Student: The binder covers a patch of strands and loops, rich in charged residues, on a DUF6883 domain-containing protein from Coriobacteriia.

The target is: MGGRGRYSISAWMPRFRLATVPRAKIRDYLLSPKNPGGKAAFFKTLGYTTKNVDRFKKDLLDGLKHNKAFVYAENKRGDVSMSVIMELGITKRAEVVTAWVIEAGEKNPHLVTAYPRKAKGKR

The starting antibody Fv is: VH: QVQLQQSGSEMARPGASVKLPCKASGDIDVVTRFHWVKQRHGHGPEWIGNINYALGTKNYAEKFKNKVTLTVDRSSRTVYMHLSRLTSEDSAVYYCTRSDYGGGLAYWGQGTSLTVSS VL: DILMTQTPLSLPVSLGDQASISCRSSQNLLHSNGKNFLEWYLQRPGQSPKLLIYKATNRASGVPDRFSGSGSGTDFTLKISRVEAEDLGIYYCFQTLQTPYTFGGGTKLEIK

Computed backbone of the complex, before any changes:
Amino acid sequence: MGGRGRYSISAWMPRFRLATVPRAKIRDYLLSPKNPGGKAAFFKTLGYTTKNVDRFKKDLLDGLKHNKAFVYAENKRGDVSMSVIMELGITKRAEVVTAWVIEAGEKNPHLVTAYPRKAKGKR
Amino acid sequence: QVQLQQSGSEMARPGASVKLPCKASGDIDVVTRFHWVKQRHGHGPEWIGNINYALGTKNYAEKFKNKVTLTVDRSSRTVYMHLSRLTSEDSAVYYCTRSDYGGGLAYWGQGTSLTVSS
Amino acid sequence: DILMTQTPLSLPVSLGDQASISCRSSQNLLHSNGKNFLEWYLQRPGQSPKLLIYKATNRASGVPDRFSGSGSGTDFTLKISRVEAEDLGIYYCFQTLQTPYTFGGGTKLEIK
Repeated sequence: MGGRGRYSISAWMPRFRLATVPRAKIRDYLLSPKNPGGKAAFFKTLGYTTKNVDRFKKDLLDGLKHNKAFVYAENKRGDVSMSVIMELGITKRAEVVTAWVIEAGEKNPHLVTAYPRKAKGKR
Repeated sequence: QVQLQQSGSEMARPGASVKLPCKASGDIDVVTRFHWVKQRHGHGPEWIGNINYALGTKNYAEKFKNKVTLTVDRSSRTVYMHLSRLTSEDSAVYYCTRSDYGGGLAYWGQGTSLTVSS
Repeated sequence: DILMTQTPLSLPVSLGDQASISCRSSQNLLHSNGKNFLEWYLQRPGQSPKLLIYKATNRASGVPDRFSGSGSGTDFTLKISRVEAEDLGIYYCFQTLQTPYTFGGGTKLEIK
């Protein structure tokens, strides 16, 4: 759900060192062949499978240390979402858009989804 | 150290407009929101609305949406509440208060006493 | 709008008494994240409100442990185990589950 406002500001994700990536998000969503849109196949081409979930998690969290967040939005409940573009991959590397949220009433961001970055100039 | 500095008193005539400042100190991030609270003498507090400092997202209680505008001046680190078409019903103390990360309204200004009289 | 109803409106006590203040909301304040978006404030005469409790049960920084919050959903209670002179004033509950955020009508804690 898009927020009430979207802003193209570049800033470090608040509390990014305490961000979380639930193992279920990786195993049961990003790497699930049942997920529409082909996410599992894409991440497999980068070397991510259900056999190395902890590596995928580490790479996502490390990406937050090197890349600022952008495209901040807030929804009606007060959840603040943001995106971080990072390079990911074990066997092959690609730019990945990662989406994160700080839920209303929570302190730490957590991963929502991730997908390949579109070619520049396309929306 | 978070502090919210408000003006002590403001006076205005009916029909005029006033702009109440709330100068903020301390670290501000994308979850920091400033809220305004109205309290008439002898009455309980009433939430007016809030603004996300970094993102500019605003929420107003319905009864205030045609009376109040919230803005941020980032160069002066000041949140403003603009009140328009003043009447005697707008005479009250107005508090600026700040929330972060869902820990409640932990920081309050001292309040601005607005008097609207002819 | 979520209506917040406090009882009693006035609570006379002697110093050292236990006090209990009730707040009822017209809608469930339990968020899907398992937390109740309910706060308690004390306002002493001539002062700004002061946060006592957030998320129904968490004491704010600097608030003495004689203050405790409990309840869930639509029914919430603030207890003061041993009332001191500095505790006198008006107590408000406040919901932040949905805008407009709304205060209760207040409970005045005063000496008998």

How should I read the changes?

Tutor: Every structure and outcome here comes from computation, and none from measurement. Numbering is sequential along each chain, and residues without a heavy-chain or light-chain label are the target's. Each mutant is compared with the parent sequence, the best design so far.

Student: What happens with asparagine in place of heavy-chain Arg33 in CDR-H1 and valine in place of heavy-chain Asn52 in CDR-H2?

Tutor: Computed binding goes down sharply. The arginine forms a salt bridge with Glu74 and a hydrogen bond to the Gly78 backbone, while the original asparagine also hydrogen-bonds to Glu74. The mutant cannot be placed reliably, perhaps because that carboxylate loses both partners.

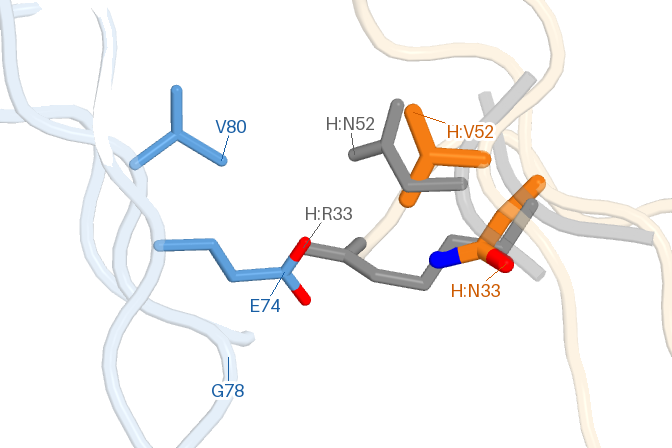
Heavy-chain Asn33 and Val52 (orange) are overlaid on the parent pose with the old side chains (gray), near target Glu74 and Gly78 (blue). Throughout, dashed lines are the polar contacts of just the one model drawn; the text counts only contacts that most of the models share.

Student: And asparagine in place of light-chain Lys35, in CDR-L1?

Tutor: Predicted binding is improved, and this becomes the parent sequence. A salt bridge with Glu106 turns into a hydrogen bond. Light-chain His31 gains a hydrogen bond to Arg77 and light-chain Asn33 one to Glu103, though heavy-chain Asn59 loses its bond to Arg4. The shorter side chain may let the loop settle closer.

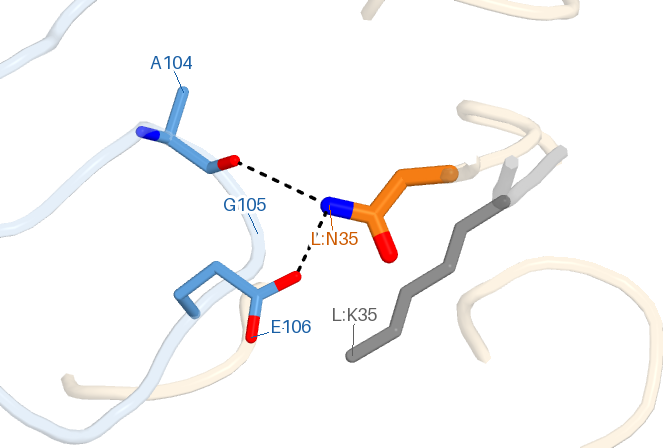
Asparagine replaces light-chain Lys35 near Gly105 and Glu106.

Student: What about arginine in place of heavy-chain Ala54 and tyrosine in place of heavy-chain Asn59, both in CDR-H2?

Tutor: That mutant underperforms in silico. The alanine only grazes Tyr7, and the asparagine Gly2 and Gly3. The arginine rests against Ile9, and the tyrosine against Asn75 and Lys76, hydrogen-bonding to their backbone. However, heavy-chain Thr57 loses its hydrogen bond to Glu74, which may outweigh those gains.

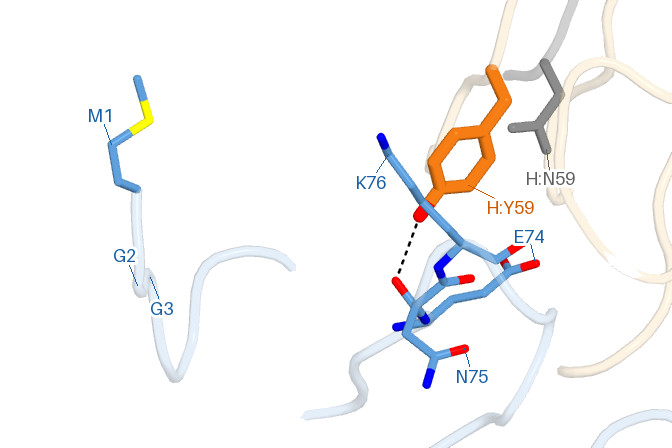
Tyrosine replaces heavy-chain Asn59, shown with Gly3, Asn75 and Lys76.

Student: Serine in place of heavy-chain Leu55 in CDR-H2, with glutamine in place of light-chain Asn35?

Tutor: The modelled interaction gets much weaker. The leucine lies against Tyr7 and bonds to it through its own backbone, while the asparagine bonds to Glu106. No trustworthy pose emerges for the mutant. Lost hydrophobic contact is a plausible cause, but the longer glutamine could contribute.

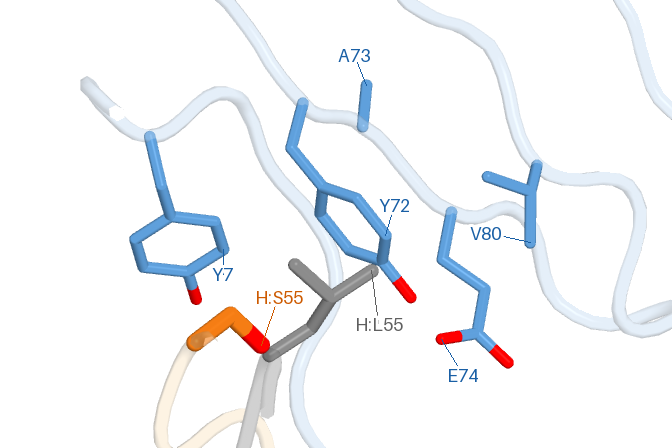
Serine replaces heavy-chain Leu55 near Tyr7, Tyr72 and Val80.

Student: How does leucine fare in place of heavy-chain Tyr101, in CDR-H3?

Tutor: It is predicted to be harmful. Tyrosine spans Pro14, Arg15 and Lys107, whereas leucine reaches only the last two, suggesting that the broad ring covers this surface better.

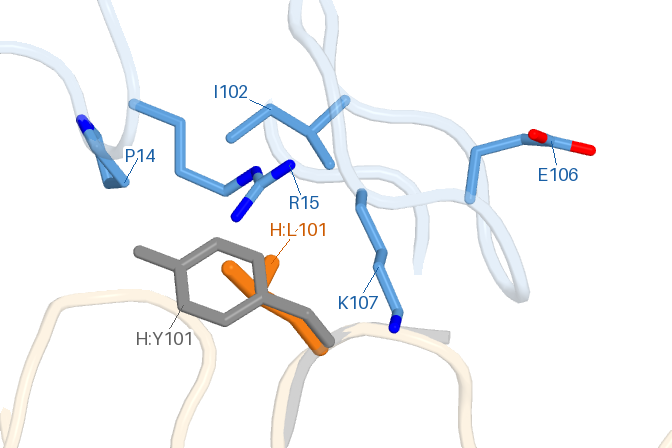
Leucine replaces heavy-chain Tyr101 beside Pro14, Arg15 and Lys107.

Student: Leucine in place of light-chain Asn33 in CDR-L1, plus arginine in place of light-chain Lys55 in CDR-L2?

Tutor: Predicted binding is greatly reduced. Arginine keeps the lysine's hydrogen bond to the Gly105 backbone, though not its packing. Leucine gives up hydrogen bonds to Glu103 and the Ala104 backbone and sits against Glu103 and Glu106, probably poor company for a hydrocarbon. Light-chain His31 also loses its bond to Arg77.

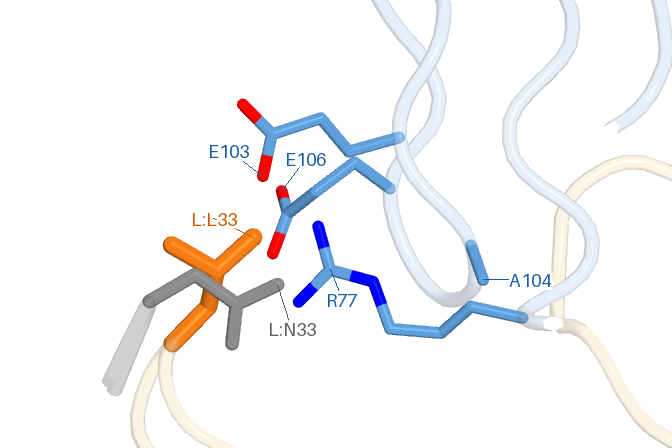
Leucine replaces light-chain Asn33 near Glu103, Ala104 and Glu106.

Student: What about lysine in place of heavy-chain Arg33 and asparagine in place of heavy-chain Leu55?

Tutor: Computed binding goes down. Lysine retains the Glu74 salt bridge but misses Gly78, and asparagine touches Tyr7 without the backbone bond. The binder shifts, gaining some contacts, but heavy-chain Asn52 lets go of Glu74, and heavy-chain Val30 and Val31 leave Val80 and Ile102, respectively. Preserving charge and rough size appears insufficient here.

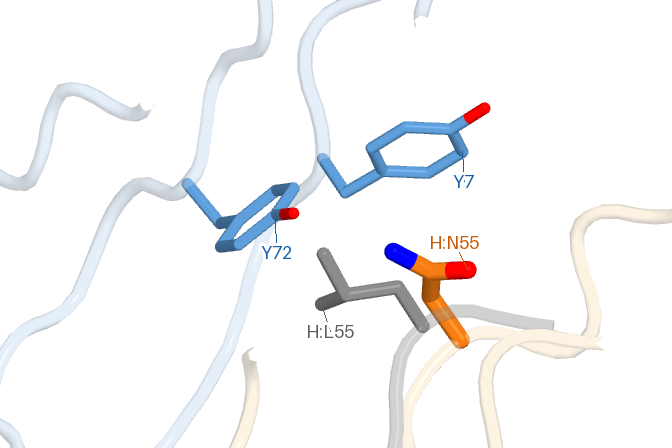
Asparagine replaces heavy-chain Leu55 near Tyr7 and Tyr72, with the old binder overlaid on the new pose.

Student: Methionine in place of heavy-chain Ala54 and isoleucine in place of heavy-chain Lys58?

Tutor: Predicted binding is essentially unchanged, so the parent sequence stays. Methionine brushes Ile9 instead of Tyr7, and isoleucine drops the lysine's backbone-to-backbone hydrogen bond with Gly3. That bond seems dispensable, unless the changes offset each other.

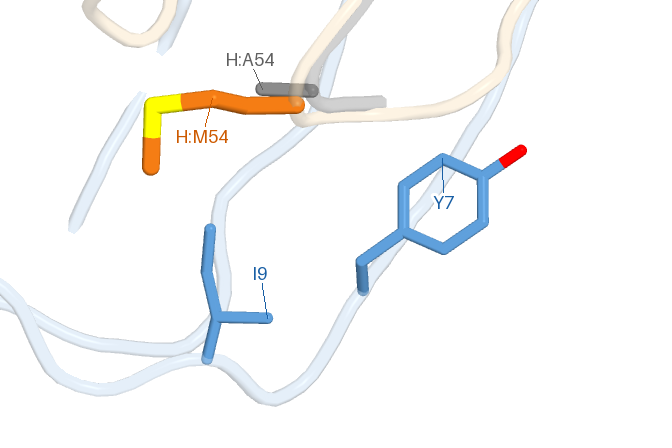
Methionine replaces heavy-chain Ala54 near Tyr7 and Ile9.

Student: Tyrosine in place of heavy-chain Asp29 in CDR-H1, with glycine in place of light-chain Asn33?

Tutor: This one underperforms badly in silico. The aspartate only skims Pro14, while the asparagine bonds to Glu103 and Ala104. Glycine removes that amide and may loosen the loop, but with paired changes and no dependable pose, the cause stays uncertain.

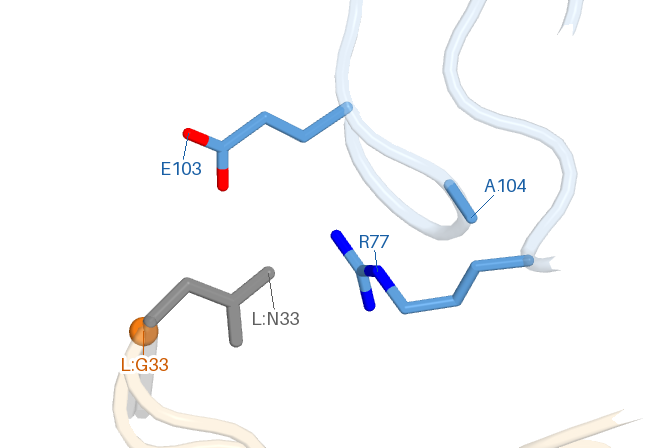
Glycine replaces light-chain Asn33 near Arg77, Glu103 and Ala104.

Student: And methionine in place of heavy-chain Ala54, with tyrosine in place of light-chain Phe37 in CDR-L1?

Tutor: The modelled interaction gets stronger, and both changes enter the parent sequence. Phenylalanine contacts Ala104 and Gly105; tyrosine contacts Arg77 and Gly105 and hydrogen-bonds to Glu106. Light-chain Lys55 gains a salt bridge to Glu106, and the light-chain Leu97 backbone bonds to Arg77 as light-chain His31 stops doing so. Methionine again hardly reaches Ile9, so the added hydroxyl is the likelier cause, though it is never tried alone.

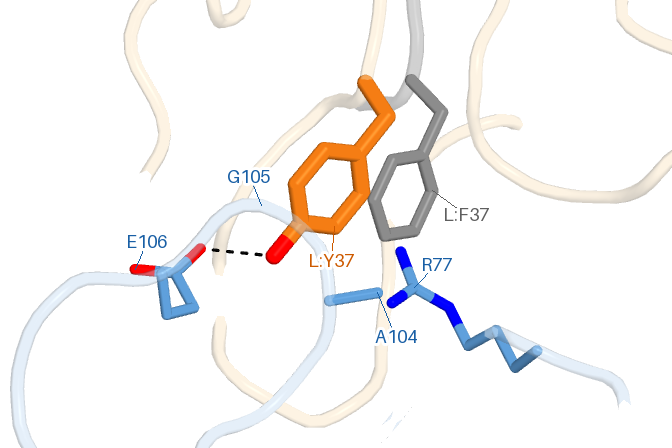
Tyrosine replaces light-chain Phe37 among Arg77, Gly105 and Glu106.

Student: Asparagine in place of heavy-chain Thr57 in CDR-H2, and serine in place of light-chain Tyr37?

Tutor: Together they are predicted to be very harmful. Threonine touches Gly3, Arg4 and Glu74 and hydrogen-bonds to Glu74; asparagine merely touches that glutamate. Serine seems too short to keep any of the tyrosine's contacts, and nearby light-chain bonds to Glu103 and Arg77 disappear too.

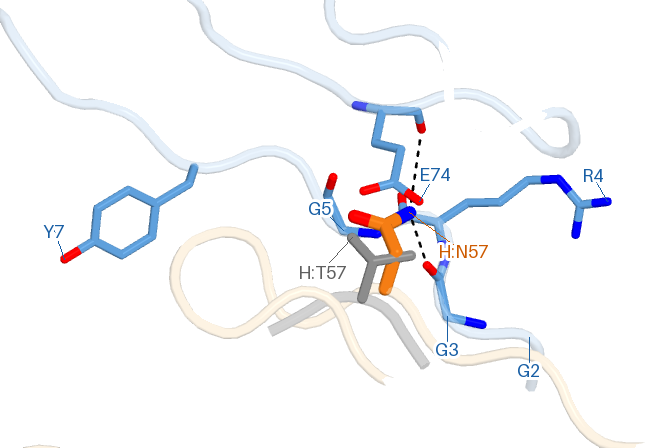
Asparagine replaces heavy-chain Thr57 near Gly3, Arg4 and Glu74.

Student: Phenylalanine in place of heavy-chain Thr57, and serine in place of light-chain Thr99 in CDR-L3?

Tutor: Predicted binding is reduced. The ring adds contact with Gly5 and Ala73 but cannot hydrogen-bond to Glu74. Serine, like the threonine it replaces, scarcely meets Lys76. Extra packing may be a poor trade for a hydroxyl beside the carboxylate.

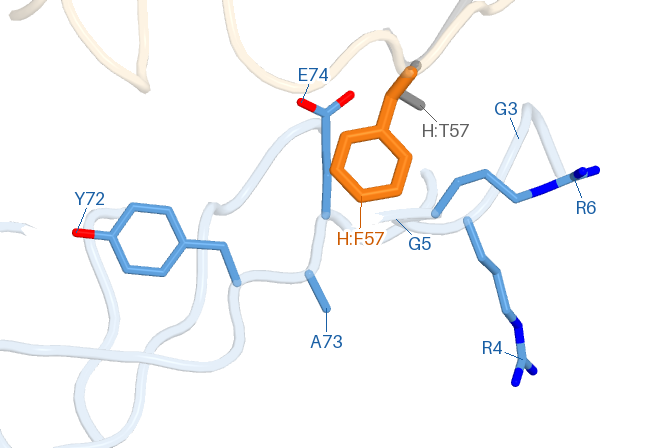
Phenylalanine replaces heavy-chain Thr57 near Gly5, Ala73 and Glu74.

Student: What about proline in place of heavy-chain Tyr101 and tyrosine in place of light-chain Thr99?

Tutor: The mutant outperforms in silico and becomes the parent sequence. Proline keeps Arg15 and Lys107 but gives up Pro14 and Ile102. The new tyrosine lies against Lys76 and Arg77, whose long side chains suit an aromatic face, where threonine made little contact. That gain may cover the loss, or proline may stiffen its loop as leucine cannot; their effects are not separated.

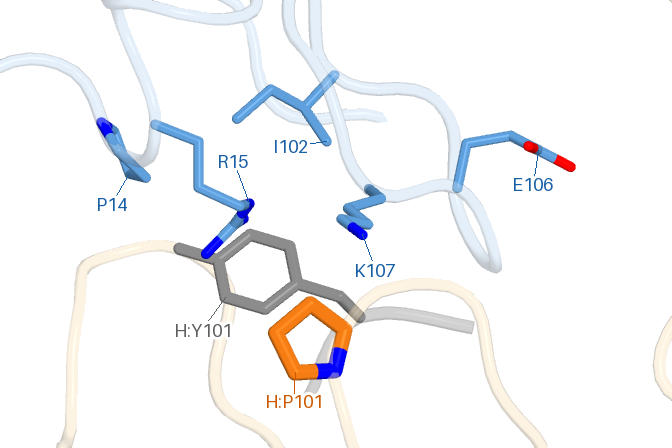
Proline replaces heavy-chain Tyr101, shown with Pro14, Arg15 and Lys107.

Student: Serine in place of heavy-chain Thr57, with threonine in place of heavy-chain Ser99 in CDR-H3?

Tutor: Computed binding holds about level, and neither change is kept. The new serine preserves the hydrogen bond to Glu74 without the packing, and heavy-chain position 99 has no lasting target contact either way. Heavy-chain Arg33 loses its bond to Gly78 and heavy-chain Asn52 its bond to Glu74; the contacts do not explain why this costs so little.

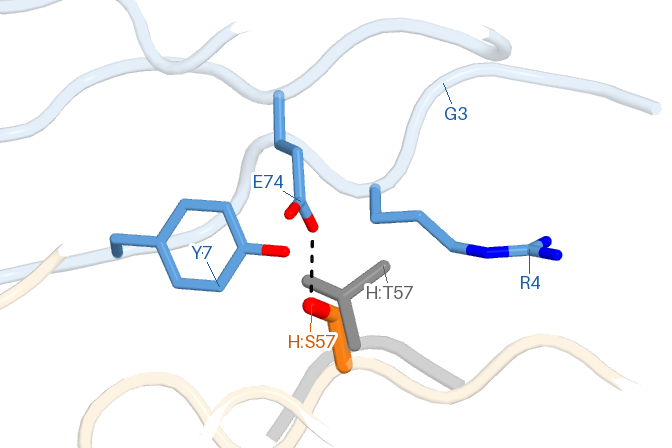
Serine replaces heavy-chain Thr57 near Arg4 and Glu74.

Student: And serine in place of heavy-chain Thr57 alone?

Tutor: It is predicted to be harmless, with no clear gain, so threonine stays. Serine again bonds to Glu74, while heavy-chain Asn52 lets go. Alongside the asparagine and phenylalanine mutants, this suggests that the hydroxyl matters more than threonine's methyl group.

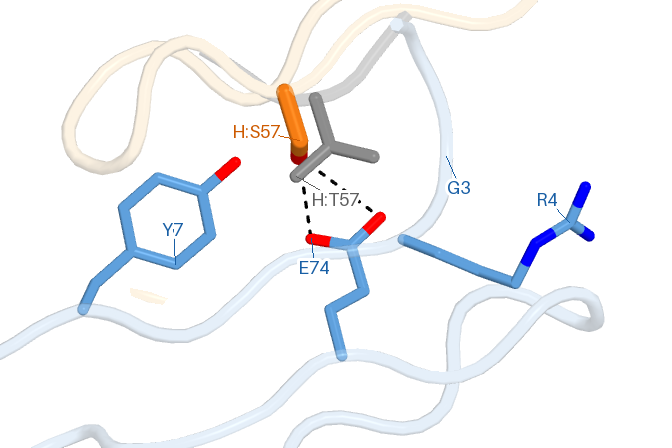
Serine replaces heavy-chain Thr57, shown with Gly3, Tyr7 and Glu74.

Student: Which design is best overall?

Tutor: The one carrying heavy-chain Met54 and Pro101 with light-chain Asn35, Tyr37 and Tyr99. Its predicted binding is greatly improved over the start, and its interface is modelled with confidence.

Its sequence is: VH: QVQLQQSGSEMARPGASVKLPCKASGDIDVVTRFHWVKQRHGHGPEWIGNINYMLGTKNYAEKFKNKVTLTVDRSSRTVYMHLSRLTSEDSAVYYCTRSDPGGGLAYWGQGTSLTVSS VL: DILMTQTPLSLPVSLGDQASISCRSSQNLLHSNGNNYLEWYLQRPGQSPKLLIYKATNRASGVPDRFSGSGSGTDFTLKISRVEAEDLGIYYCFQTLQYPYTFGGGTKLEIK

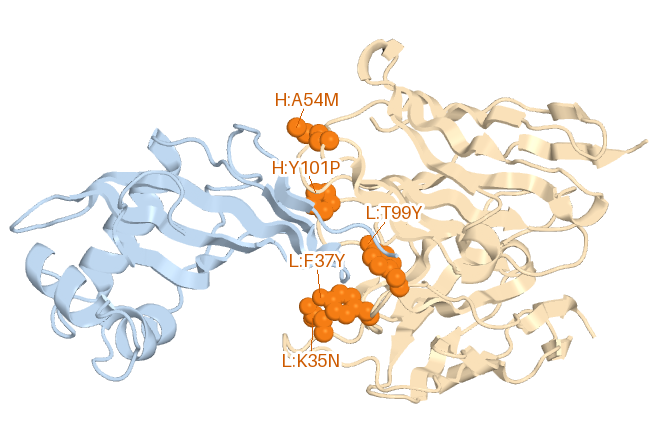
The final complex shows the target in pale blue and the binder in pale orange, with changed side chains as orange spheres.

Student: So what does this target want from a binder?

Tutor: The predictions favor polar partners around Glu74: heavy-chain Arg33, a small hydroxyl side chain at heavy-chain position 57 and, less certainly, heavy-chain Asn52. Beside them, they favor hydrophobic cover, with heavy-chain Leu55 on Tyr7, Ile9 and Val80, and heavy-chain Val31 on Val80 and Ile102.

The acidic loop bearing Glu103 and Glu106 suits hydrogen-bond donors, namely light-chain Asn33, Asn35 and Tyr37, supported by light-chain Lys55. Light-chain Tyr99 against Lys76 and Arg77 is favored together with heavy-chain Pro101 against Arg15 and Lys107.

Although most changes come in pairs, the predictions argue against stripping Glu74 of its partners, making heavy-chain position 55 polar, putting leucine at heavy-chain position 101, shrinking light-chain Tyr37 or removing the amide of light-chain Asn33. They also disfavor bulk that adds contact at the expense of the hydrogen bond between heavy-chain position 57 and Glu74.